Biochemist: The target is a YpoC-like domain-containing protein from Sporosarcina, possibly a single domain of it: MNQEELKESVRQTLELWSEQKPNLEKAYAVRDESRMLLLKPAIEQLERLIRQSGTEEHPHTNRIQYVLEPYNYTERIEFIKLQNTSHYALVQLTMLYDEVKKKAARLRVQR

The starting binder is a nanobody: DVQLVESGGGLVQAGGSLRLSCAASGFTFPTLFTYWGRQAPGKGREWVSGIIVEDGKIAYASSVKGRFTISRDNAKNTLYLQMNNLKPEDTALYYCAKFALGPVTPSATVFRIYWGQGTQVTVSS

Structure prediction before any mutation:
């Protein structure tokens, strides 16, 4: 994916998240049975965006990571999937979206 | 080219029933999730019921569980919502939606939600 495509993918994914978040917050607040089914699309769209960002070498550790990869991504996304009945899963997913948004903003600066 | 067309709305008395349909066409990329939502006057959009396409898992918002039944035609791109024991609180514009891959450019895709225009359901007391 080239940088123009990545920027547009970020914009559409974050717009989609902004529409999903109120329904998720309502569902988790009342422990609605639907909350886990609603969480799944939001997880999958974020995972796809991160994979499509491509890989780079981390500037301080030299490890290979995705360009948009949040801190401790693998552990945190696994927690969200395994503990998806917990409101804390939604809190963690929200933090991941915020981190990706910040990384995407720096991508425009680092061109 | 992508279309979602709802039908089956109308005016019904409390306690009555309606069956909504949503015909989908033009989707060439995978759909992950298909669902019904509604928007009452002066309120935001509310999720009602959905189906995960991959495994067929179904969920309902607690406000409609036991009264509404979601289903789909296996051979068709048609989603249904059977609404029983309707209440005035169920009055809303009902729309179907698909969470599916769509193009960013000719060579790249991203997940999107596609919406129909909706069908009005009005429940009188």

How does it sit?

Structural biologist: It lies mostly against helices. Numbering sequentially along each chain, its CDR3 covers target E5, E8, Q12 and L16, plus the stretch from P41 to Q52. CDR1, CDR2 and framework residues gather around target L37 and reach the loop at D32 and E33. All the structures are predictions, and the binding outcomes are computed from them, not measured.

Biochemist: What does the substitution I113W in CDR3 do?

Structural biologist: Computed binding drops sharply. The isoleucine rests against target L16, and with tryptophan the nanobody cannot be placed reliably. The large ring may not fit there.

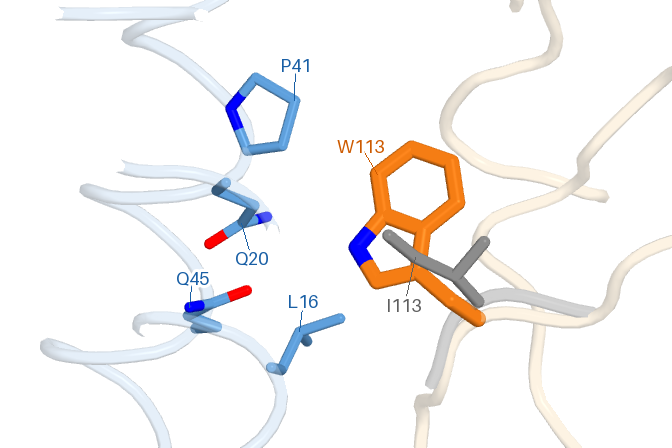
I113W overlaid on the parent's pose, with the old side chain gray, the new one orange, and target L16, Q20, P41 and Q45 blue. These views use one predicted model apiece and draw its polar contacts as dashes; the description keeps to bonds found in a majority of the models.

Biochemist: And A108K, in the same loop?

Structural biologist: That design is predicted to bind far worse. Alanine sits against target E5, while the lysine design has no dependable pose. A salt bridge might seem possible, but space probably matters more.

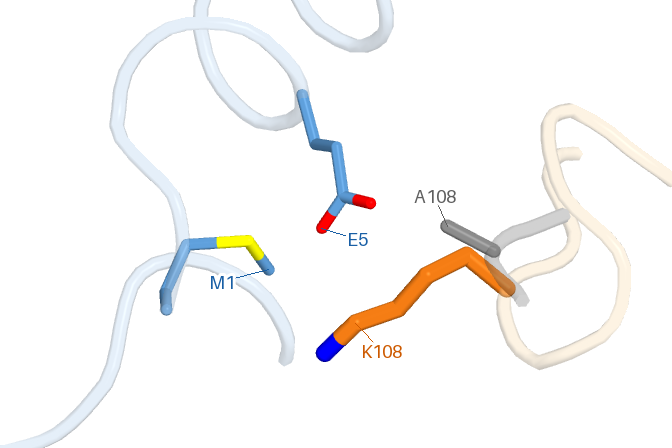
A108K beside target M1 and E5.

Biochemist: What about V110Q?

Structural biologist: It is expected to hurt badly. Valine packs against target Q12, and the longer, polar glutamine leaves the docking uncertain. A compact nonpolar group may fit better along Q12's methylenes.

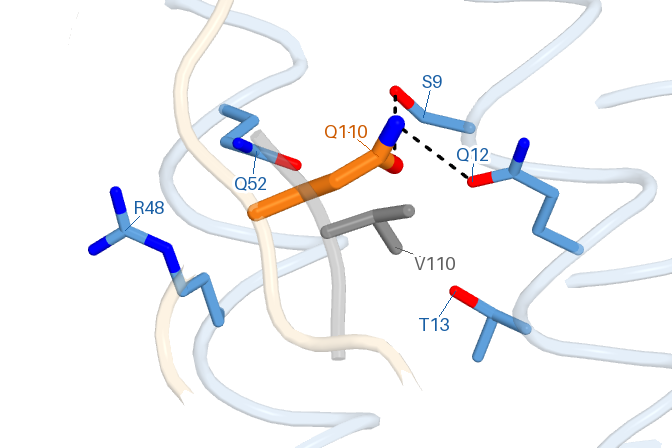
V110Q with target S9, Q12, T13, R48 and Q52.

Biochemist: How does A59K in CDR2 fare?

Structural biologist: It is predicted to weaken binding greatly. Alanine's methyl tucks against target S34 and L37, where a long, charged chain presumably lacks room. No trustworthy pose emerges.

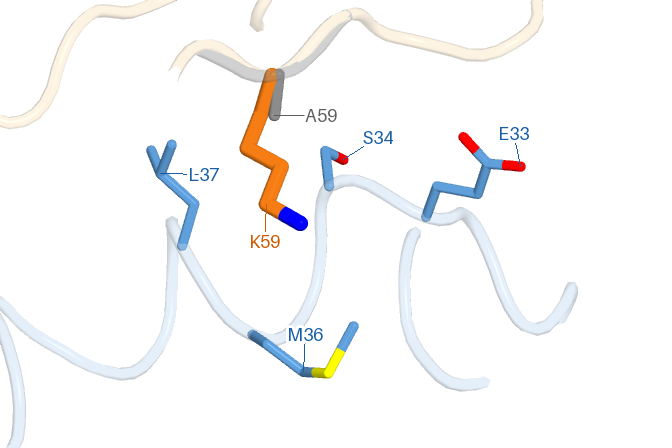
A59K overlaid on the parent's pose near target E33, S34, M36 and L37.

Biochemist: Back in CDR3, what about V110Y?

Structural biologist: Computed binding falls steeply. Valine's contact with target Q12 gives way to an uncertain pose. Both glutamine and tyrosine are larger than valine, which suggests a size limit.

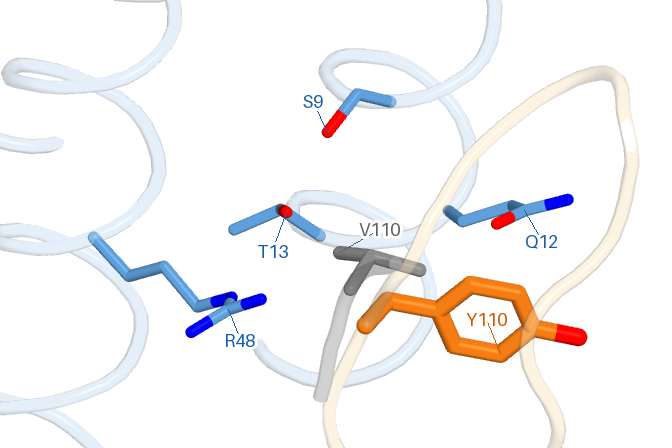
V110Y with target S9, Q12, T13 and R48.

Biochemist: And F99S, near the start of CDR3?

Structural biologist: It is predicted to bind more weakly. The ring spans target L16, P41 and Q45, a surface serine is probably too small to cover, and the design's placement is unresolved.

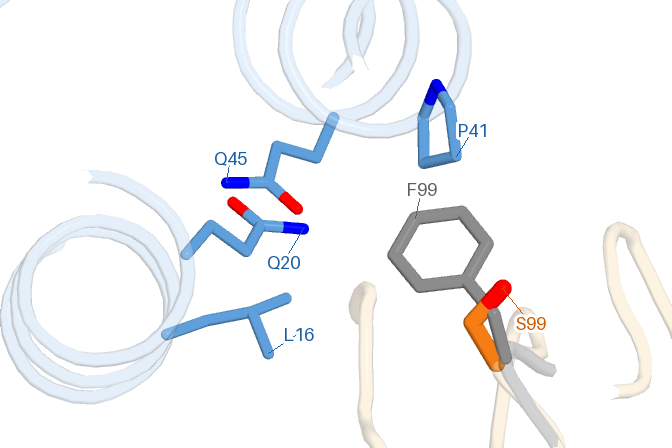
F99S overlaid on the parent's pose among target L16, Q20, P41 and Q45.

Biochemist: What happens with R112Q?

Structural biologist: Computed binding goes down. This CDR3 arginine hydrogen-bonds to target Q12. Glutamine can also donate hydrogen bonds but may lack the reach, though there is no reliable pose to check.

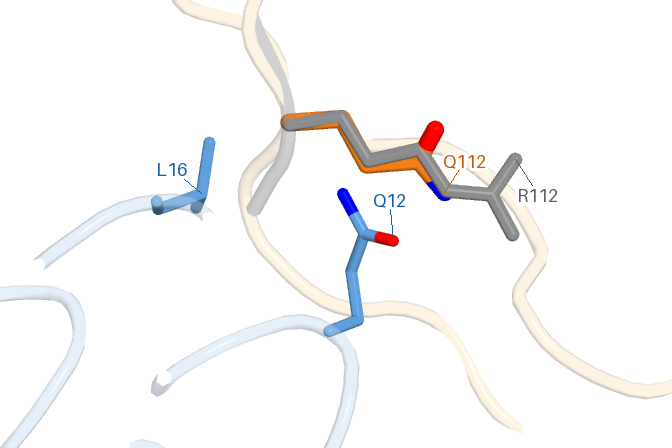
R112Q beside target Q12 and L16.

Biochemist: What about G50Y in CDR2?

Structural biologist: The design is predicted to bind much worse. Glycine only grazes target L37, but the gap may be too narrow for a ring. With tyrosine, no convincing complex emerges.

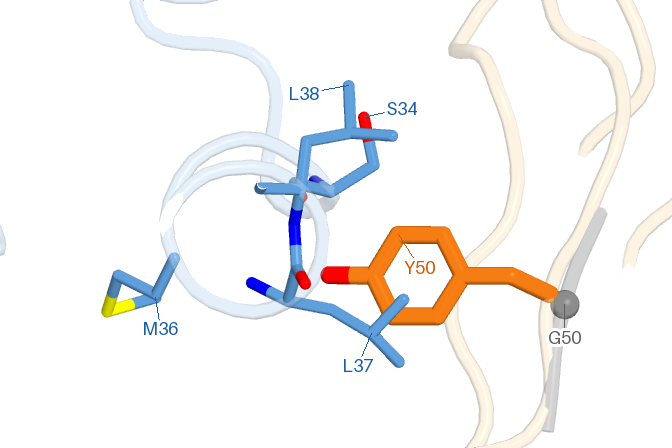
G50Y overlaid on the parent's pose near target S34, M36, L37 and L38.

Biochemist: And G50V?

Structural biologist: It is expected to hurt too, though less severely. The pose is again uncertain, and the milder loss fits a smaller obstruction beside target L37.

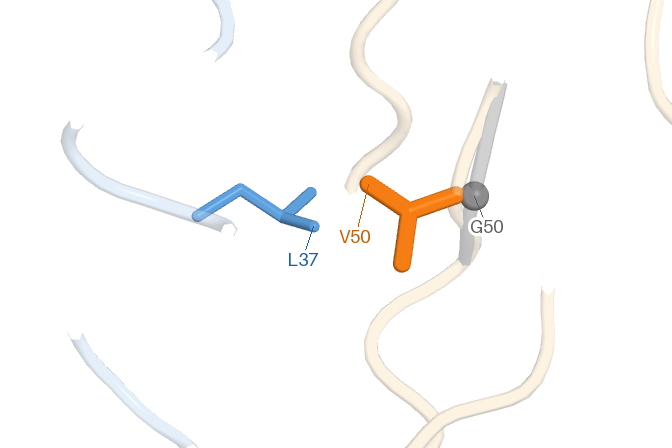
G50V overlaid on the parent's pose beside target L37.

Biochemist: What does T105G in CDR3 do?

Structural biologist: Computed binding goes up greatly, and this design becomes the parent. Threonine packs against target E5 and hydrogen-bonds to it, whereas glycine hardly reaches it. However, binder S107 gains a backbone hydrogen bond to target E5, binder T109 gains one to target R48, and binder A108 meets target M1. Glycine seems to let the loop settle closer.

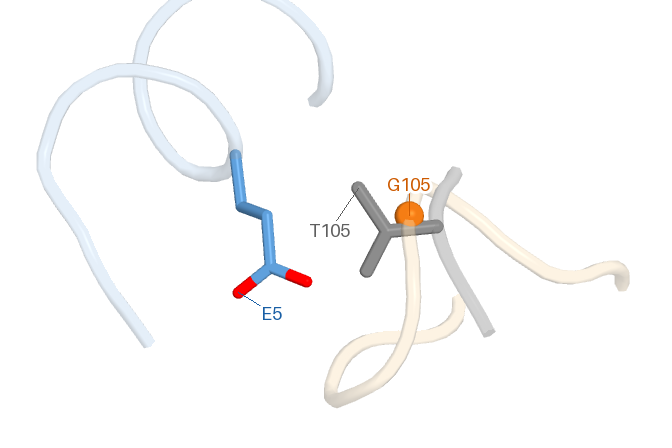
T105G beside target E5.

Biochemist: On that parent, what about T109G?

Structural biologist: It is predicted to bind far more weakly. Threonine makes backbone hydrogen bonds to target R48 and Q52, plus a side-chain bond to R48. The glycine design has no settled pose, perhaps because flexibility here loosens an anchor of CDR3.

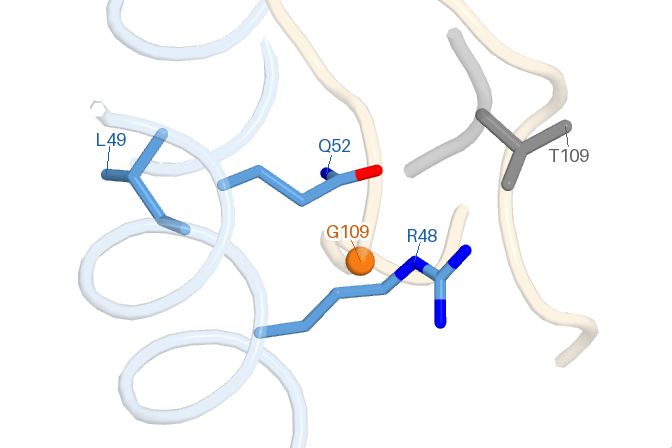
T109G overlaid on the parent's pose near target R48, L49 and Q52.

Biochemist: And G50A in CDR2?

Structural biologist: Computed binding is about level, so glycine stays. Alanine likewise just brushes target L37. Binder F33 gains contact with target K40, but binder A59 loses target S34 and L37, and binder S62 loses its backbone bond to target D32. A methyl seems tolerable with some readjustment.

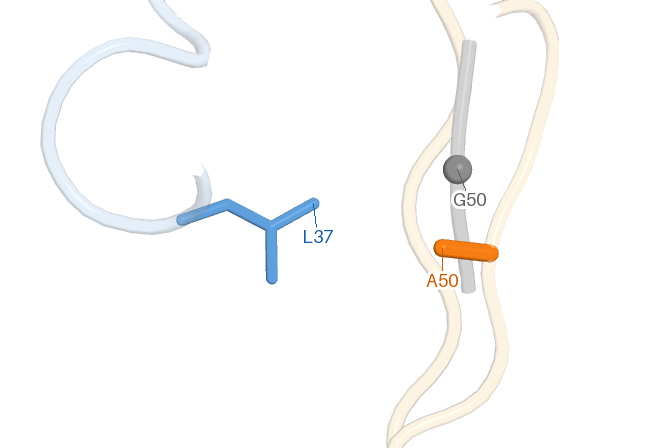
G50A beside target L37.

Biochemist: How about L32M in CDR1?

Structural biologist: Predicted binding hardly moves, and leucine is kept. In this parent it only skims target E44, as does the similarly nonpolar methionine.

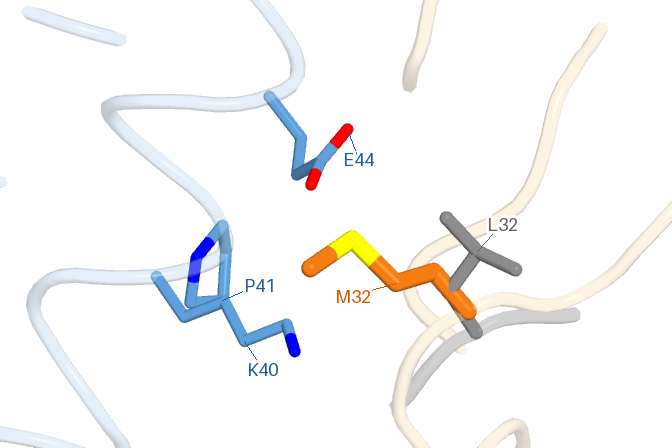
L32M with target K40, P41 and E44.

Biochemist: And next door, F33L?

Structural biologist: This design is predicted to bind more tightly and becomes the parent. Phenylalanine contacts target L37 and P41, while leucine keeps only L37. The contacts don't explain the gain, though a smaller side chain may fit more comfortably.

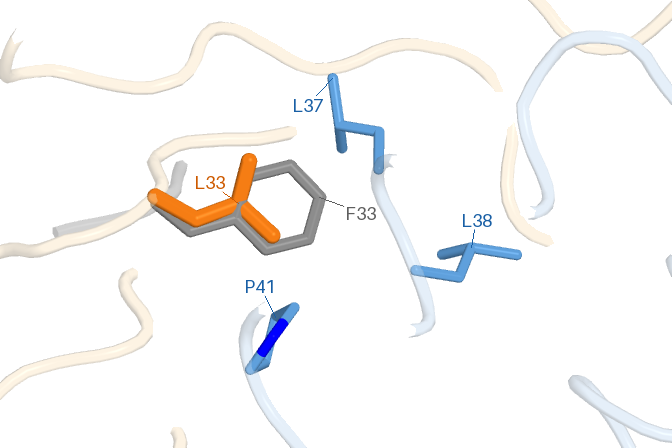
F33L with target L37, L38 and P41.

Biochemist: What does G105H do in CDR3?

Structural biologist: It is predicted to weaken binding sharply. Histidine adds packing and a hydrogen bond with target E5, and binder L33 reaches target P41. Yet binder S107 loses its backbone bond to E5, and binder A108 loses target M1 and E5. The side chain appears to gain its contacts at its neighbours' expense.

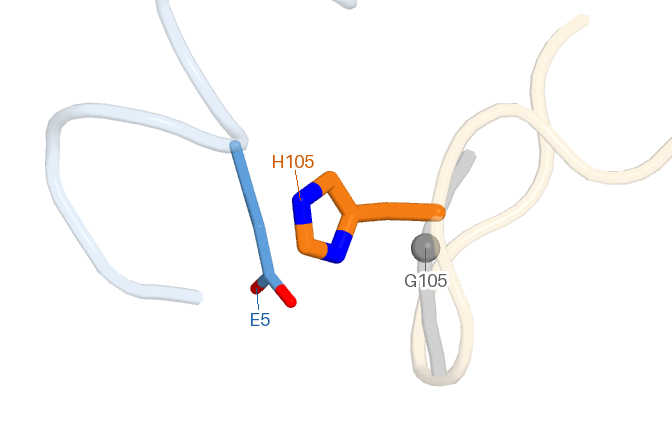
G105H beside target E5.

Biochemist: What about I113N?

Structural biologist: It is expected to help, and it joins the parent. Isoleucine leans on target L16, while asparagine scarcely meets it, so contacts alone don't account for the improvement. With tryptophan's result, it suggests this spot favors less hydrophobic bulk.

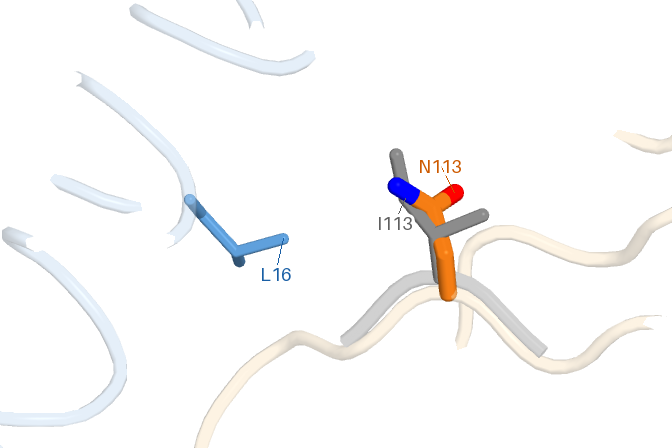
I113N beside target L16.

Biochemist: And T109R?

Structural biologist: Computed binding holds roughly steady, so threonine remains. Arginine loses the side-chain bond to target R48 but keeps the backbone bonds to R48 and Q52, and binder P106 gains contact with target E5. Set beside the glycine design, this implies backbone shape matters more than the hydroxyl.

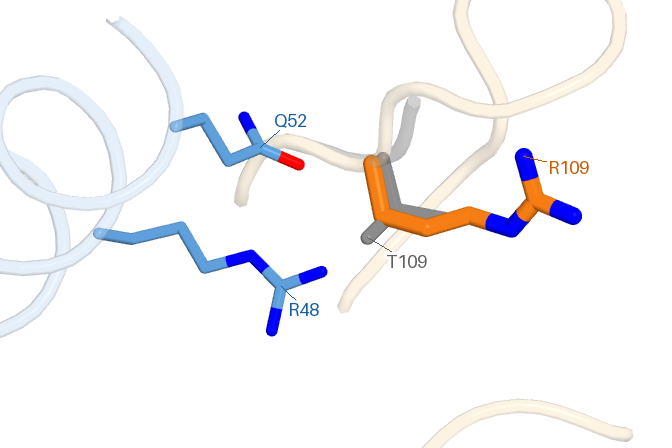
T109R with target R48 and Q52.

Biochemist: How does G105V fare?

Structural biologist: Computed binding goes far down. Valine packs against target E5, and binder V104 shifts from target E5 to Q12. Binder S107's backbone bond to E5 disappears, as does binder A108's contact with target M1. Both are also absent with threonine and histidine, suggesting that all three side chains prop the loop away.

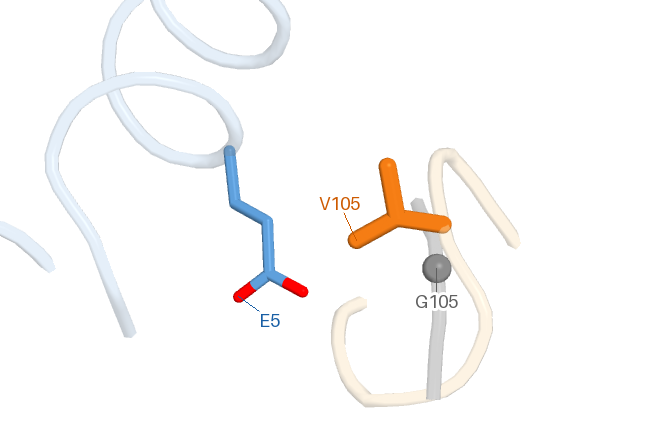
G105V beside target E5.

Biochemist: And L33H in CDR1?

Structural biologist: It is predicted to bind about equally well, and leucine stays. Both lie against target L37, so modest size may count for more here than being strictly nonpolar.

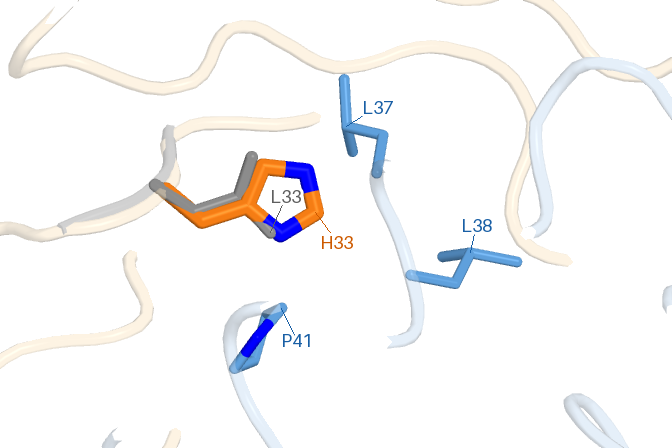
L33H with target L37, L38 and P41.

Biochemist: Which design comes out best overall?

Structural biologist: The one carrying T105G, F33L and I113N, which has a confidently modelled interface and is predicted to bind far better than the start: DVQLVESGGGLVQAGGSLRLSCAASGFTFPTLLTYWGRQAPGKGREWVSGIIVEDGKIAYASSVKGRFTISRDNAKNTLYLQMNNLKPEDTALYYCAKFALGPVGPSATVFRNYWGQGTQVTVSS

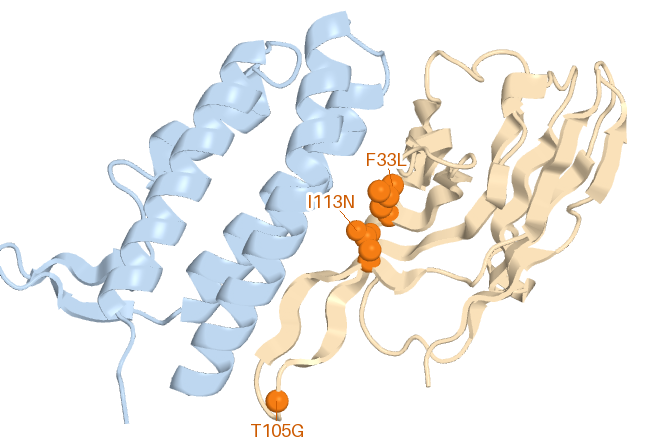
The final complex, with the target pale blue, the binder pale orange and side chains that differ from the start as orange spheres.

Biochemist: So what does this target want from a binder?

Structural biologist: The predictions favor a closely seated CDR3. Binder S107 hydrogen-bonds to target E5, binder T109 to target R48 and Q52, and binder R112 to target Q12. The binder's aromatic F99 and F111 cover target P41, E44, Q45 and R48. Elsewhere, nonpolar binder L33, W47, I52 and A59 surround target L37, while framework S62 hydrogen-bonds to target D32 and framework K65 forms a salt bridge with target E33.

On the binder, they favor glycine at 105, glycine or alanine at 50, alanine at 59 and 108, valine at 110, leucine or histidine at 33, and asparagine at 113. They disfavor extra bulk at those positions, glycine at 109, and shortening F99 or R112. At 105 especially, they favor giving up a side chain's own contacts so that the surrounding loop can engage the target.